# Mutating a nanobody against a sunflower phytocyanin domain

The target was a phytocyanin domain, a cupredoxin, from Helianthus annuus.

Target sequence: MPYLKLNLVAVTIIVMAYMHVSTMVRPSLHFVGGIEGWVPPPEPNYYEKWVKGEKFLKYDTAIFIFDTGSHTLAEVTKEAYDTCNTTNPIYIDTWGPAAVELDTVGVHFYICTMHCKSGQKITVDVKPRNDTF

Starting nanobody sequence: QVQLQESGGGLVQAGGSLRLTCALSERSDNLLMLGWFRQPPGKEREFVASLDISNGTTHYTDSVKGRFTISRDNAENTLYLQMNSLKTEDTAVYYCAALLRPSDGSTRPKFYWGQGTQVTVSS

Modelled complex:
Amino acid sequence: MPYLKLNLVAVTIIVMAYMHVSTMVRPSLHFVGGIEGWVPPPEPNYYEKWVKGEKFLKYDTAIFIFDTGSHTLAEVTKEAYDTCNTTNPIYIDTWGPAAVELDTVGVHFYICTMHCKSGQKITVDVKPRNDTF
Amino acid sequence: QVQLQESGGGLVQAGGSLRLTCALSERSDNLLMLGWFRQPPGKEREFVASLDISNGTTHYTDSVKGRFTISRDNAENTLYLQMNSLKTEDTAVYYCAALLRPSDGSTRPKFYWGQGTQVTVSS
Repeated sequence: MPYLKLNLVAVTIIVMAYMHVSTMVRPSLHFVGGIEGWVPPPEPNYYEKWVKGEKFLKYDTAIFIFDTGSHTLAEVTKEAYDTCNTTNPIYIDTWGPAAVELDTVGVHFYICTMHCKSGQKITVDVKPRNDTF
Repeated sequence: QVQLQESGGGLVQAGGSLRLTCALSERSDNLLMLGWFRQPPGKEREFVASLDISNGTTHYTDSVKGRFTISRDNAENTLYLQMNSLKTEDTAVYYCAALLRPSDGSTRPKFYWGQGTQVTVSS
């Protein structure tokens, strides 16, 4: 919706998409944390509030903008997320920016291994992509 | 594998304009995003602007919104950054970036970078 309220460029993009009567709905990008990016949050529950404005579908990509050396991106189990246990992440990126393709429906847990206890953590609930034509 | 080559950097007075160009070596069906990042002196690389390939939407960091415009020429396989009303704080090495899904069956997208082009804005 917001993209459709923009200038003439947005109108042109809508026209081009209209010409592509396809059975496939294209994946979207999500810039985690919006203007703040991937940082210790400016307030409690910042990432919880941010995710409420997002709809994560299977095959979308989450983009984490952060400075290399100052932050990390790790996917962890729910238990590790709740306790900020950084010892055995499912996967970790130490180089920013990092991207994650959301290829599995369900709830995924991400932390910064350096600032998890400061609230740099996010829960991403990936929904099925019901792409019918 | 895609390679990116930036050009168009240089010295410009505050309030001036500059257009950066990024030539991509090949096309890819796995291209997810094209973008510009910058590294100011003594600071880490920071996001400037992006273009979502699937739907053409753009994103800008707040400090450049309204002054910078990202665009793409599909025929020339080229990404641009038009920078207007330049400020001294825009001084940085500017990097072109591409985000691609790897063709080897991996599901983890990767960023590919150019070598950078210096932009210096003098007062």

Residues are numbered sequentially along each chain, not by an antibody scheme. All structures and outcomes were computed, so every effect on binding is a prediction rather than a measurement.

The site spanned target strand residues, including L29, F31, I63, Y91 and A98 to E101, and loop residues such as R26, P27, I65 and P97. In the starting model, the binder's CDR2 lay along target R26 to F31, while CDR3 covered I63, Y91 and P97 to E101. CDR1 contributed M33 against target L29, and framework residues F37, F47 and W113 met a hydrophobic surface formed by target F31, I65 and P97.

Each step mutated the running best, initially the starting nanobody, and was compared with it.

## Step 1: P102S

With P102S in CDR3, predicted affinity rose. Neither proline nor serine touched the target consistently, so contacts did not explain the gain. Serine permits more backbone conformations and may have let the loop settle beside binder R101. The mutation was carried forward.

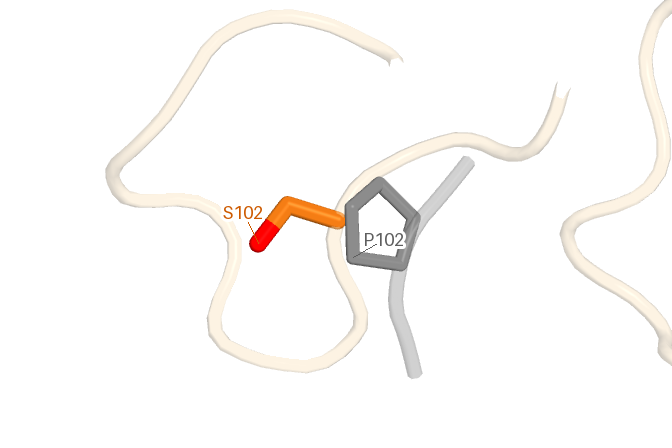
P102S is shown with the old side chain gray and the new one orange; target residues, blue in close-ups, are too distant to appear here. Only one of the repeated predictions is pictured each time, with dashes for its possible hydrogen bonds; the discussion ignores those that don't recur across predictions.

## Step 2: T107P

T107P, also in CDR3, was predicted to improve binding. Threonine had made no lasting contact, whereas proline rested against target E101 and D103 and formed a main-chain hydrogen bond with E101. Its ring restricts the backbone, which may have held the loop in a shape suited to this strand. The double mutant became the running best.

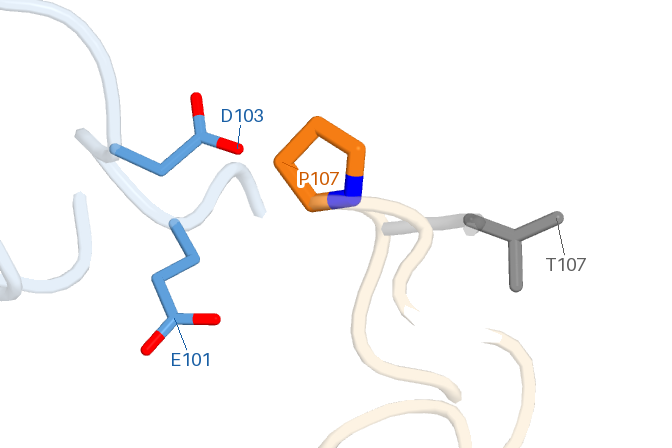
T107P is shown near target E101 and D103, with the old binder overlaid on the new pose.

## Step 3: D52N

The CDR2 mutation D52N underperformed by a wide margin in silico. Aspartate had lain against target L29 and hydrogen-bonded to its backbone. Asparagine still touched L29 but bonded to the backbone of P27 instead, and binder P107 lost its packing on target E101. The two side chains are similar in size, which suggested that the charged carboxylate, a strong hydrogen-bond acceptor, mattered. D52 was retained.

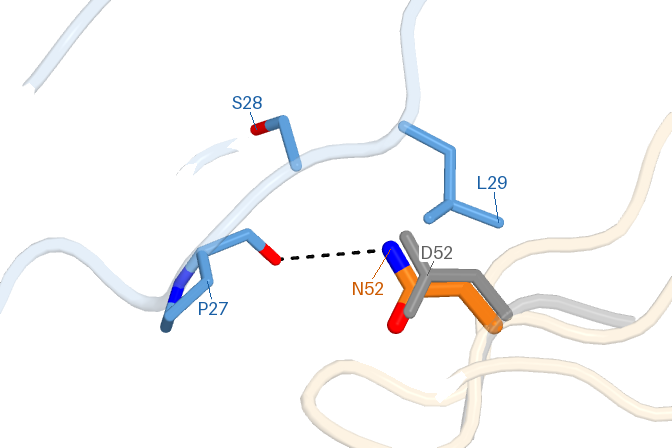
D52N is shown beside target P27, S28 and L29.

## Step 4: N55D

Predicted affinity fell with N55D in CDR2. Asparagine had packed against target R26, but aspartate only grazed it, and no salt bridge formed. Binder S50 gained contact with target F31, while D52 lost its hydrogen bond to target L29. A second negative charge near D52 may have unsettled the loop. The mutation was discarded.

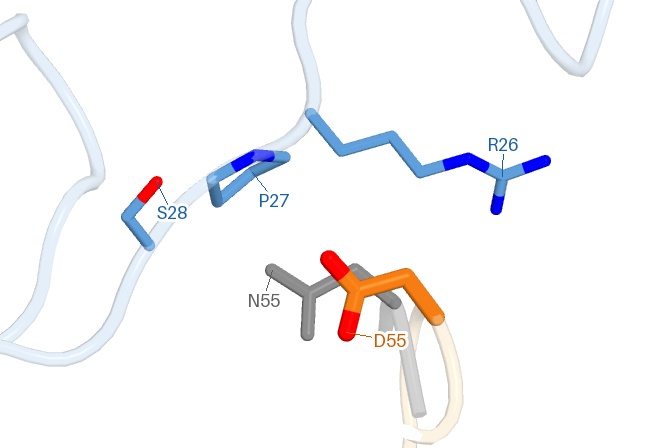
N55D is shown with target R26, P27 and S28.

## Step 5: P107F

P107F was predicted to impair binding. Phenylalanine preserved the main-chain hydrogen bond to target E101 and the packing on E101 and D103, and binder R108 gained a hydrogen bond to target Y91. The contacts therefore did not account for the decline. Proline's advantage over both threonine and phenylalanine may have come from its rigidity, and it stayed.

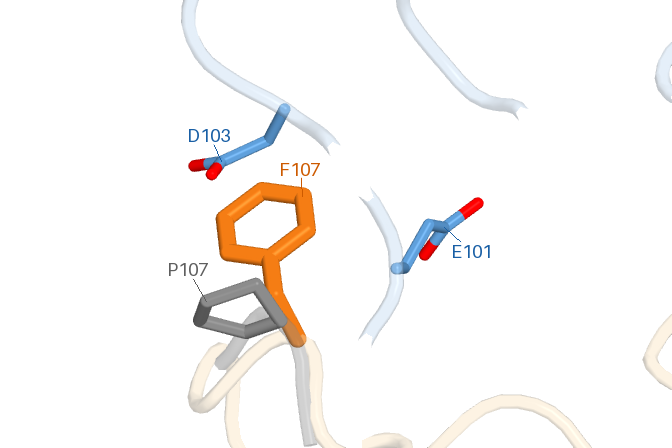
P107F is shown next to target E101 and D103.

## Step 6: R101E

Reversing a CDR3 charge with R101E made predicted affinity fall sharply. The binder's arginine had packed against target E101 and formed a salt bridge with it. Glutamate instead placed two negative charges close together, a likely source of repulsion. The bond from binder D52 to target L29 also disappeared. The running best was unchanged.

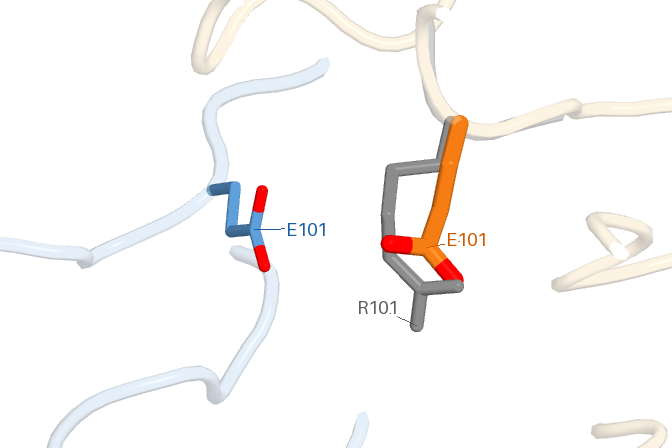
The binder's R101E mutation is shown opposite target E101.

## Step 7: S54E

S54E in CDR2 underperformed in silico. Serine had hydrogen-bonded to target R26 through its own backbone, and also to the backbone of P27. Glutamate lost these bonds and merely rested against P27, without pairing with the positive R26. Its longer side chain probably could not reproduce serine's close approach, and serine was kept.

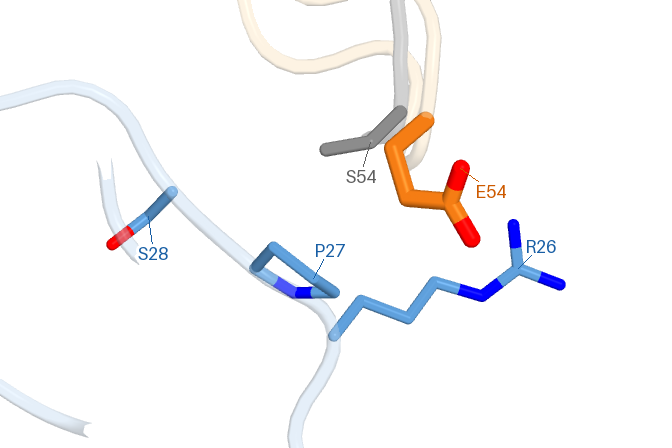
S54E is shown alongside target R26, P27 and S28.

## Step 8: P109W

P109W in CDR3 was predicted to impair binding severely. Proline had sat against target A99, V100 and E101. With tryptophan, the model gave no reliable binding pose, so new contacts could not be assigned. The large indole ring plausibly had no room where the loop ran close to the strand. The mutation was dropped.

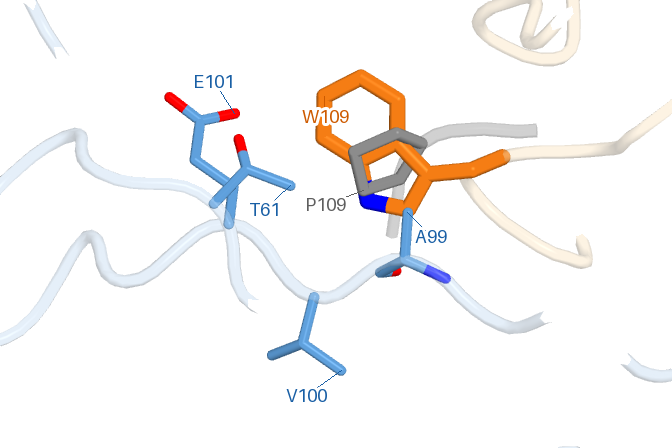
P109W is shown with target T61, A99, V100 and E101.

## Step 9: L99T

Predicted affinity fell steeply with the CDR3 mutation L99T. Leucine had covered target I63 and A99, while the shorter, more polar threonine barely reached A99. Binder S50 and F111 gained contacts with target F31 and A99, respectively, but D62 lost target I35, and P107 lost its packing on E101 and D103. The hydrophobic patch apparently needed leucine's reach, so L99 remained.

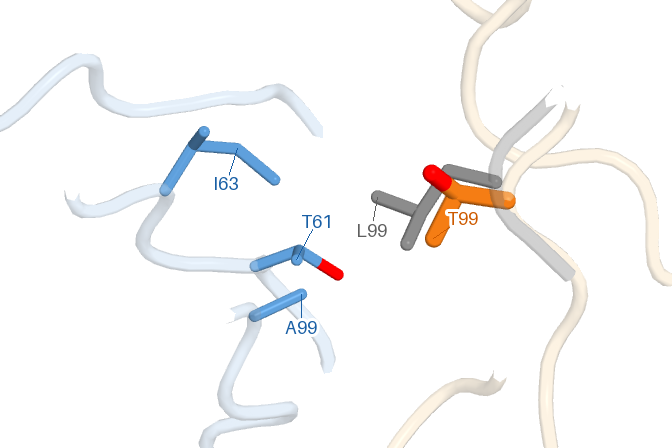
The binder's L99T mutation is shown facing target T61, I63 and A99.

## Step 10: R101K

The R101K variant underperformed the running best in silico. Lysine kept the salt bridge to target E101 but lacked arginine's packing against it. Binder S50 and F111 picked up target F31 and I63, respectively, while D52 lost its bond to L29. Positive charge alone seemed insufficient, perhaps because arginine's flat guanidinium group offers more surface. Arginine was retained.

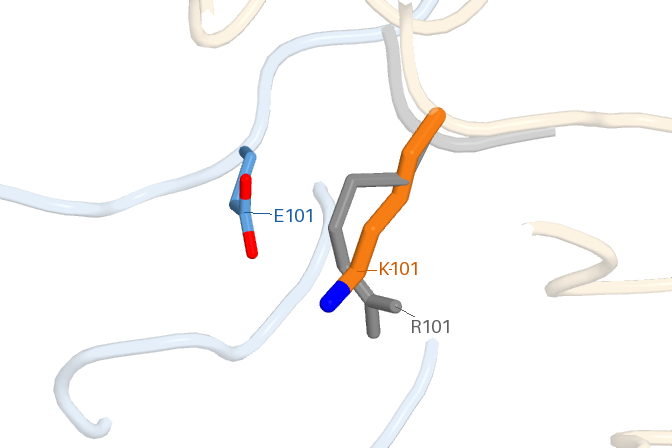
The binder's R101K mutation is shown beside target E101.

## Step 11: S50Q

S50Q in CDR2 was predicted to impair binding greatly. Serine had only brushed target F31, whereas glutamine packed against it, so added contact accompanied a poorer outcome. The contacts gave no clear cause, although burying a polar amide beside an aromatic ring may have been costly. The mutation was not kept.

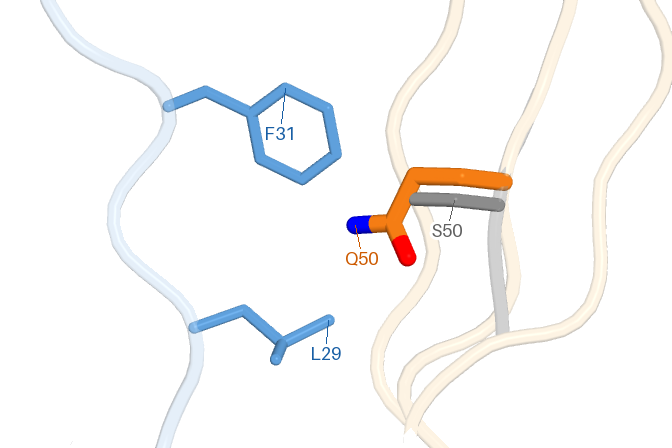
S50Q is shown near target L29 and F31.

## Step 12: P109A

P109A outperformed the running best in silico. Alanine gave up proline's packing on target V100 and E101, but still touched A99 and formed a main-chain hydrogen bond with it. Binder R108 gained a hydrogen bond to the backbone of target I92 and a salt bridge with D93. Binder S54 gained packing on target P27, while P107 lost its packing on E101 and D103.

Unlike proline, alanine has a backbone NH to donate, and unlike tryptophan, it needs little room. Together these properties may have let CDR3 pair with the target strand. The mutation joined P102S and T107P in the running best.

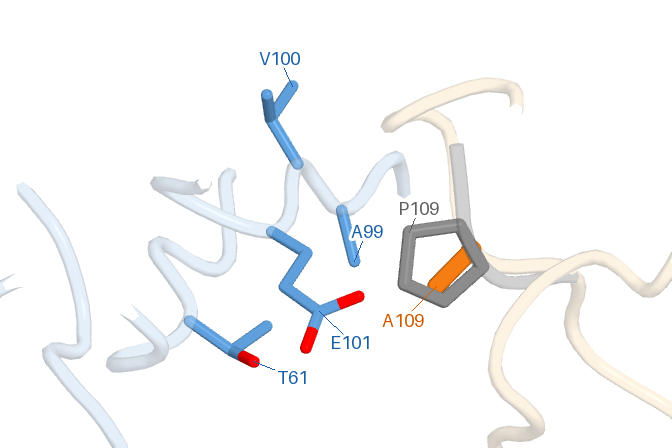
P109A is shown with target T61, A99, V100 and E101.

## Step 13: D52Q

With D52Q, predicted affinity fell substantially. Glutamine maintained aspartate's packing and hydrogen bond with target L29, and added a bond to the P27 backbone and contact with S28. Binder S54 lost its packing on P27. Since both neutral amides fared poorly, with or without the L29 bond, the carboxylate itself appeared important. D52 stayed.

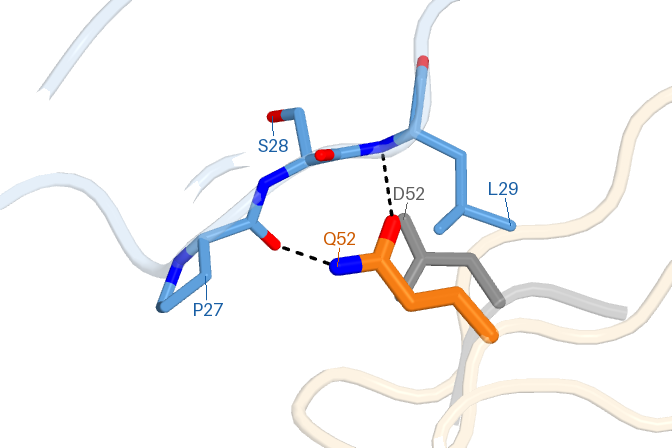
D52Q is shown against target P27, S28 and L29.

## Step 14: R101N

R101N underperformed markedly in silico. The short, neutral asparagine scarcely touched target E101, losing both the salt bridge and the packing. Binder S54 and N55 also lost their packing on target P27 and R26, and E44 no longer lay near the like-charged target D67. Alongside glutamate and lysine, this result suggested a need for both arginine's charge and its shape. The mutation was discarded.

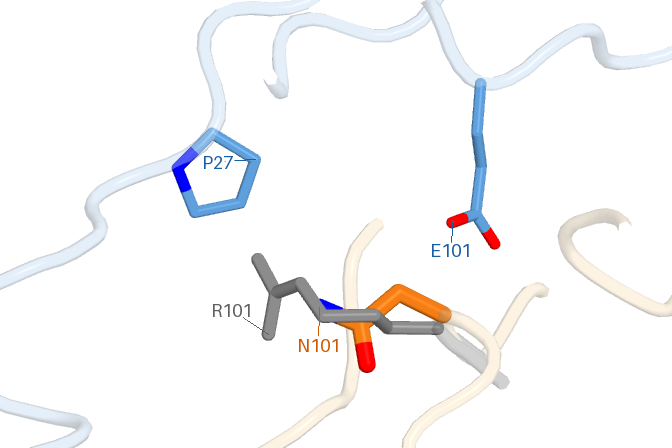
The binder's R101N mutation is shown with target P27 and E101, with the old binder overlaid on the new pose.

## Step 15: S54F

S54F was predicted to impair binding considerably. Phenylalanine still packed on target P27 but lost serine's hydrogen bonds to R26 and P27. As with glutamate, a larger side chain seemed unable to replace these close polar contacts. Serine remained.

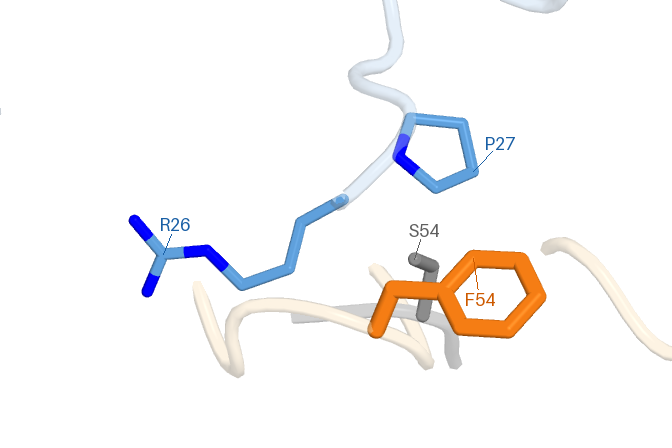
S54F is shown beside target R26 and P27.

## The resulting design

The best design overall came from step 12 and carried P102S, T107P and P109A, all in CDR3. It far outperformed the starting nanobody in silico, and its interface was modeled with confidence.

Final sequence: QVQLQESGGGLVQAGGSLRLTCALSERSDNLLMLGWFRQPPGKEREFVASLDISNGTTHYTDSVKGRFTISRDNAENTLYLQMNSLKTEDTAVYYCAALLRSSDGSPRAKFYWGQGTQVTVSS

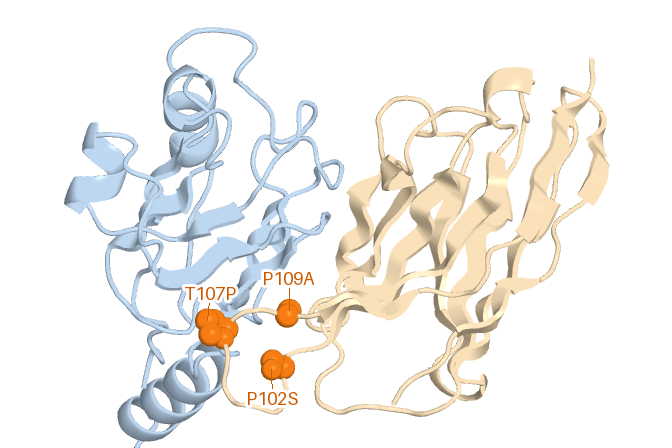
The final complex is shown with the target pale blue, the binder pale orange and the mutated side chains as orange spheres.

## What the target wants from a binder

In CDR3, the predictions favored arginine at binder position 101 against target E101, and hydrophobic leucine at 99 over target I63 and A99. They also favored serine at 102, proline at 107 and a small residue with a free backbone NH at 109. In this arrangement the loop made main-chain hydrogen bonds to target A99 and E101, and binder R108 reached target D93.

In CDR2, they favored aspartate at 52 against target L29, small serines at 50 and 54, and neutral asparagine at 55 beside target R26. Binder M33, F37, F47, F111 and W113 supplied hydrophobic contacts, although none was varied.

The predictions argued against bulk at binder positions 50, 54 and 109, an aromatic ring at 107, a short polar residue at 99, neutralizing 52, adding negative charge at 54 or 55, and replacing R101, even with lysine.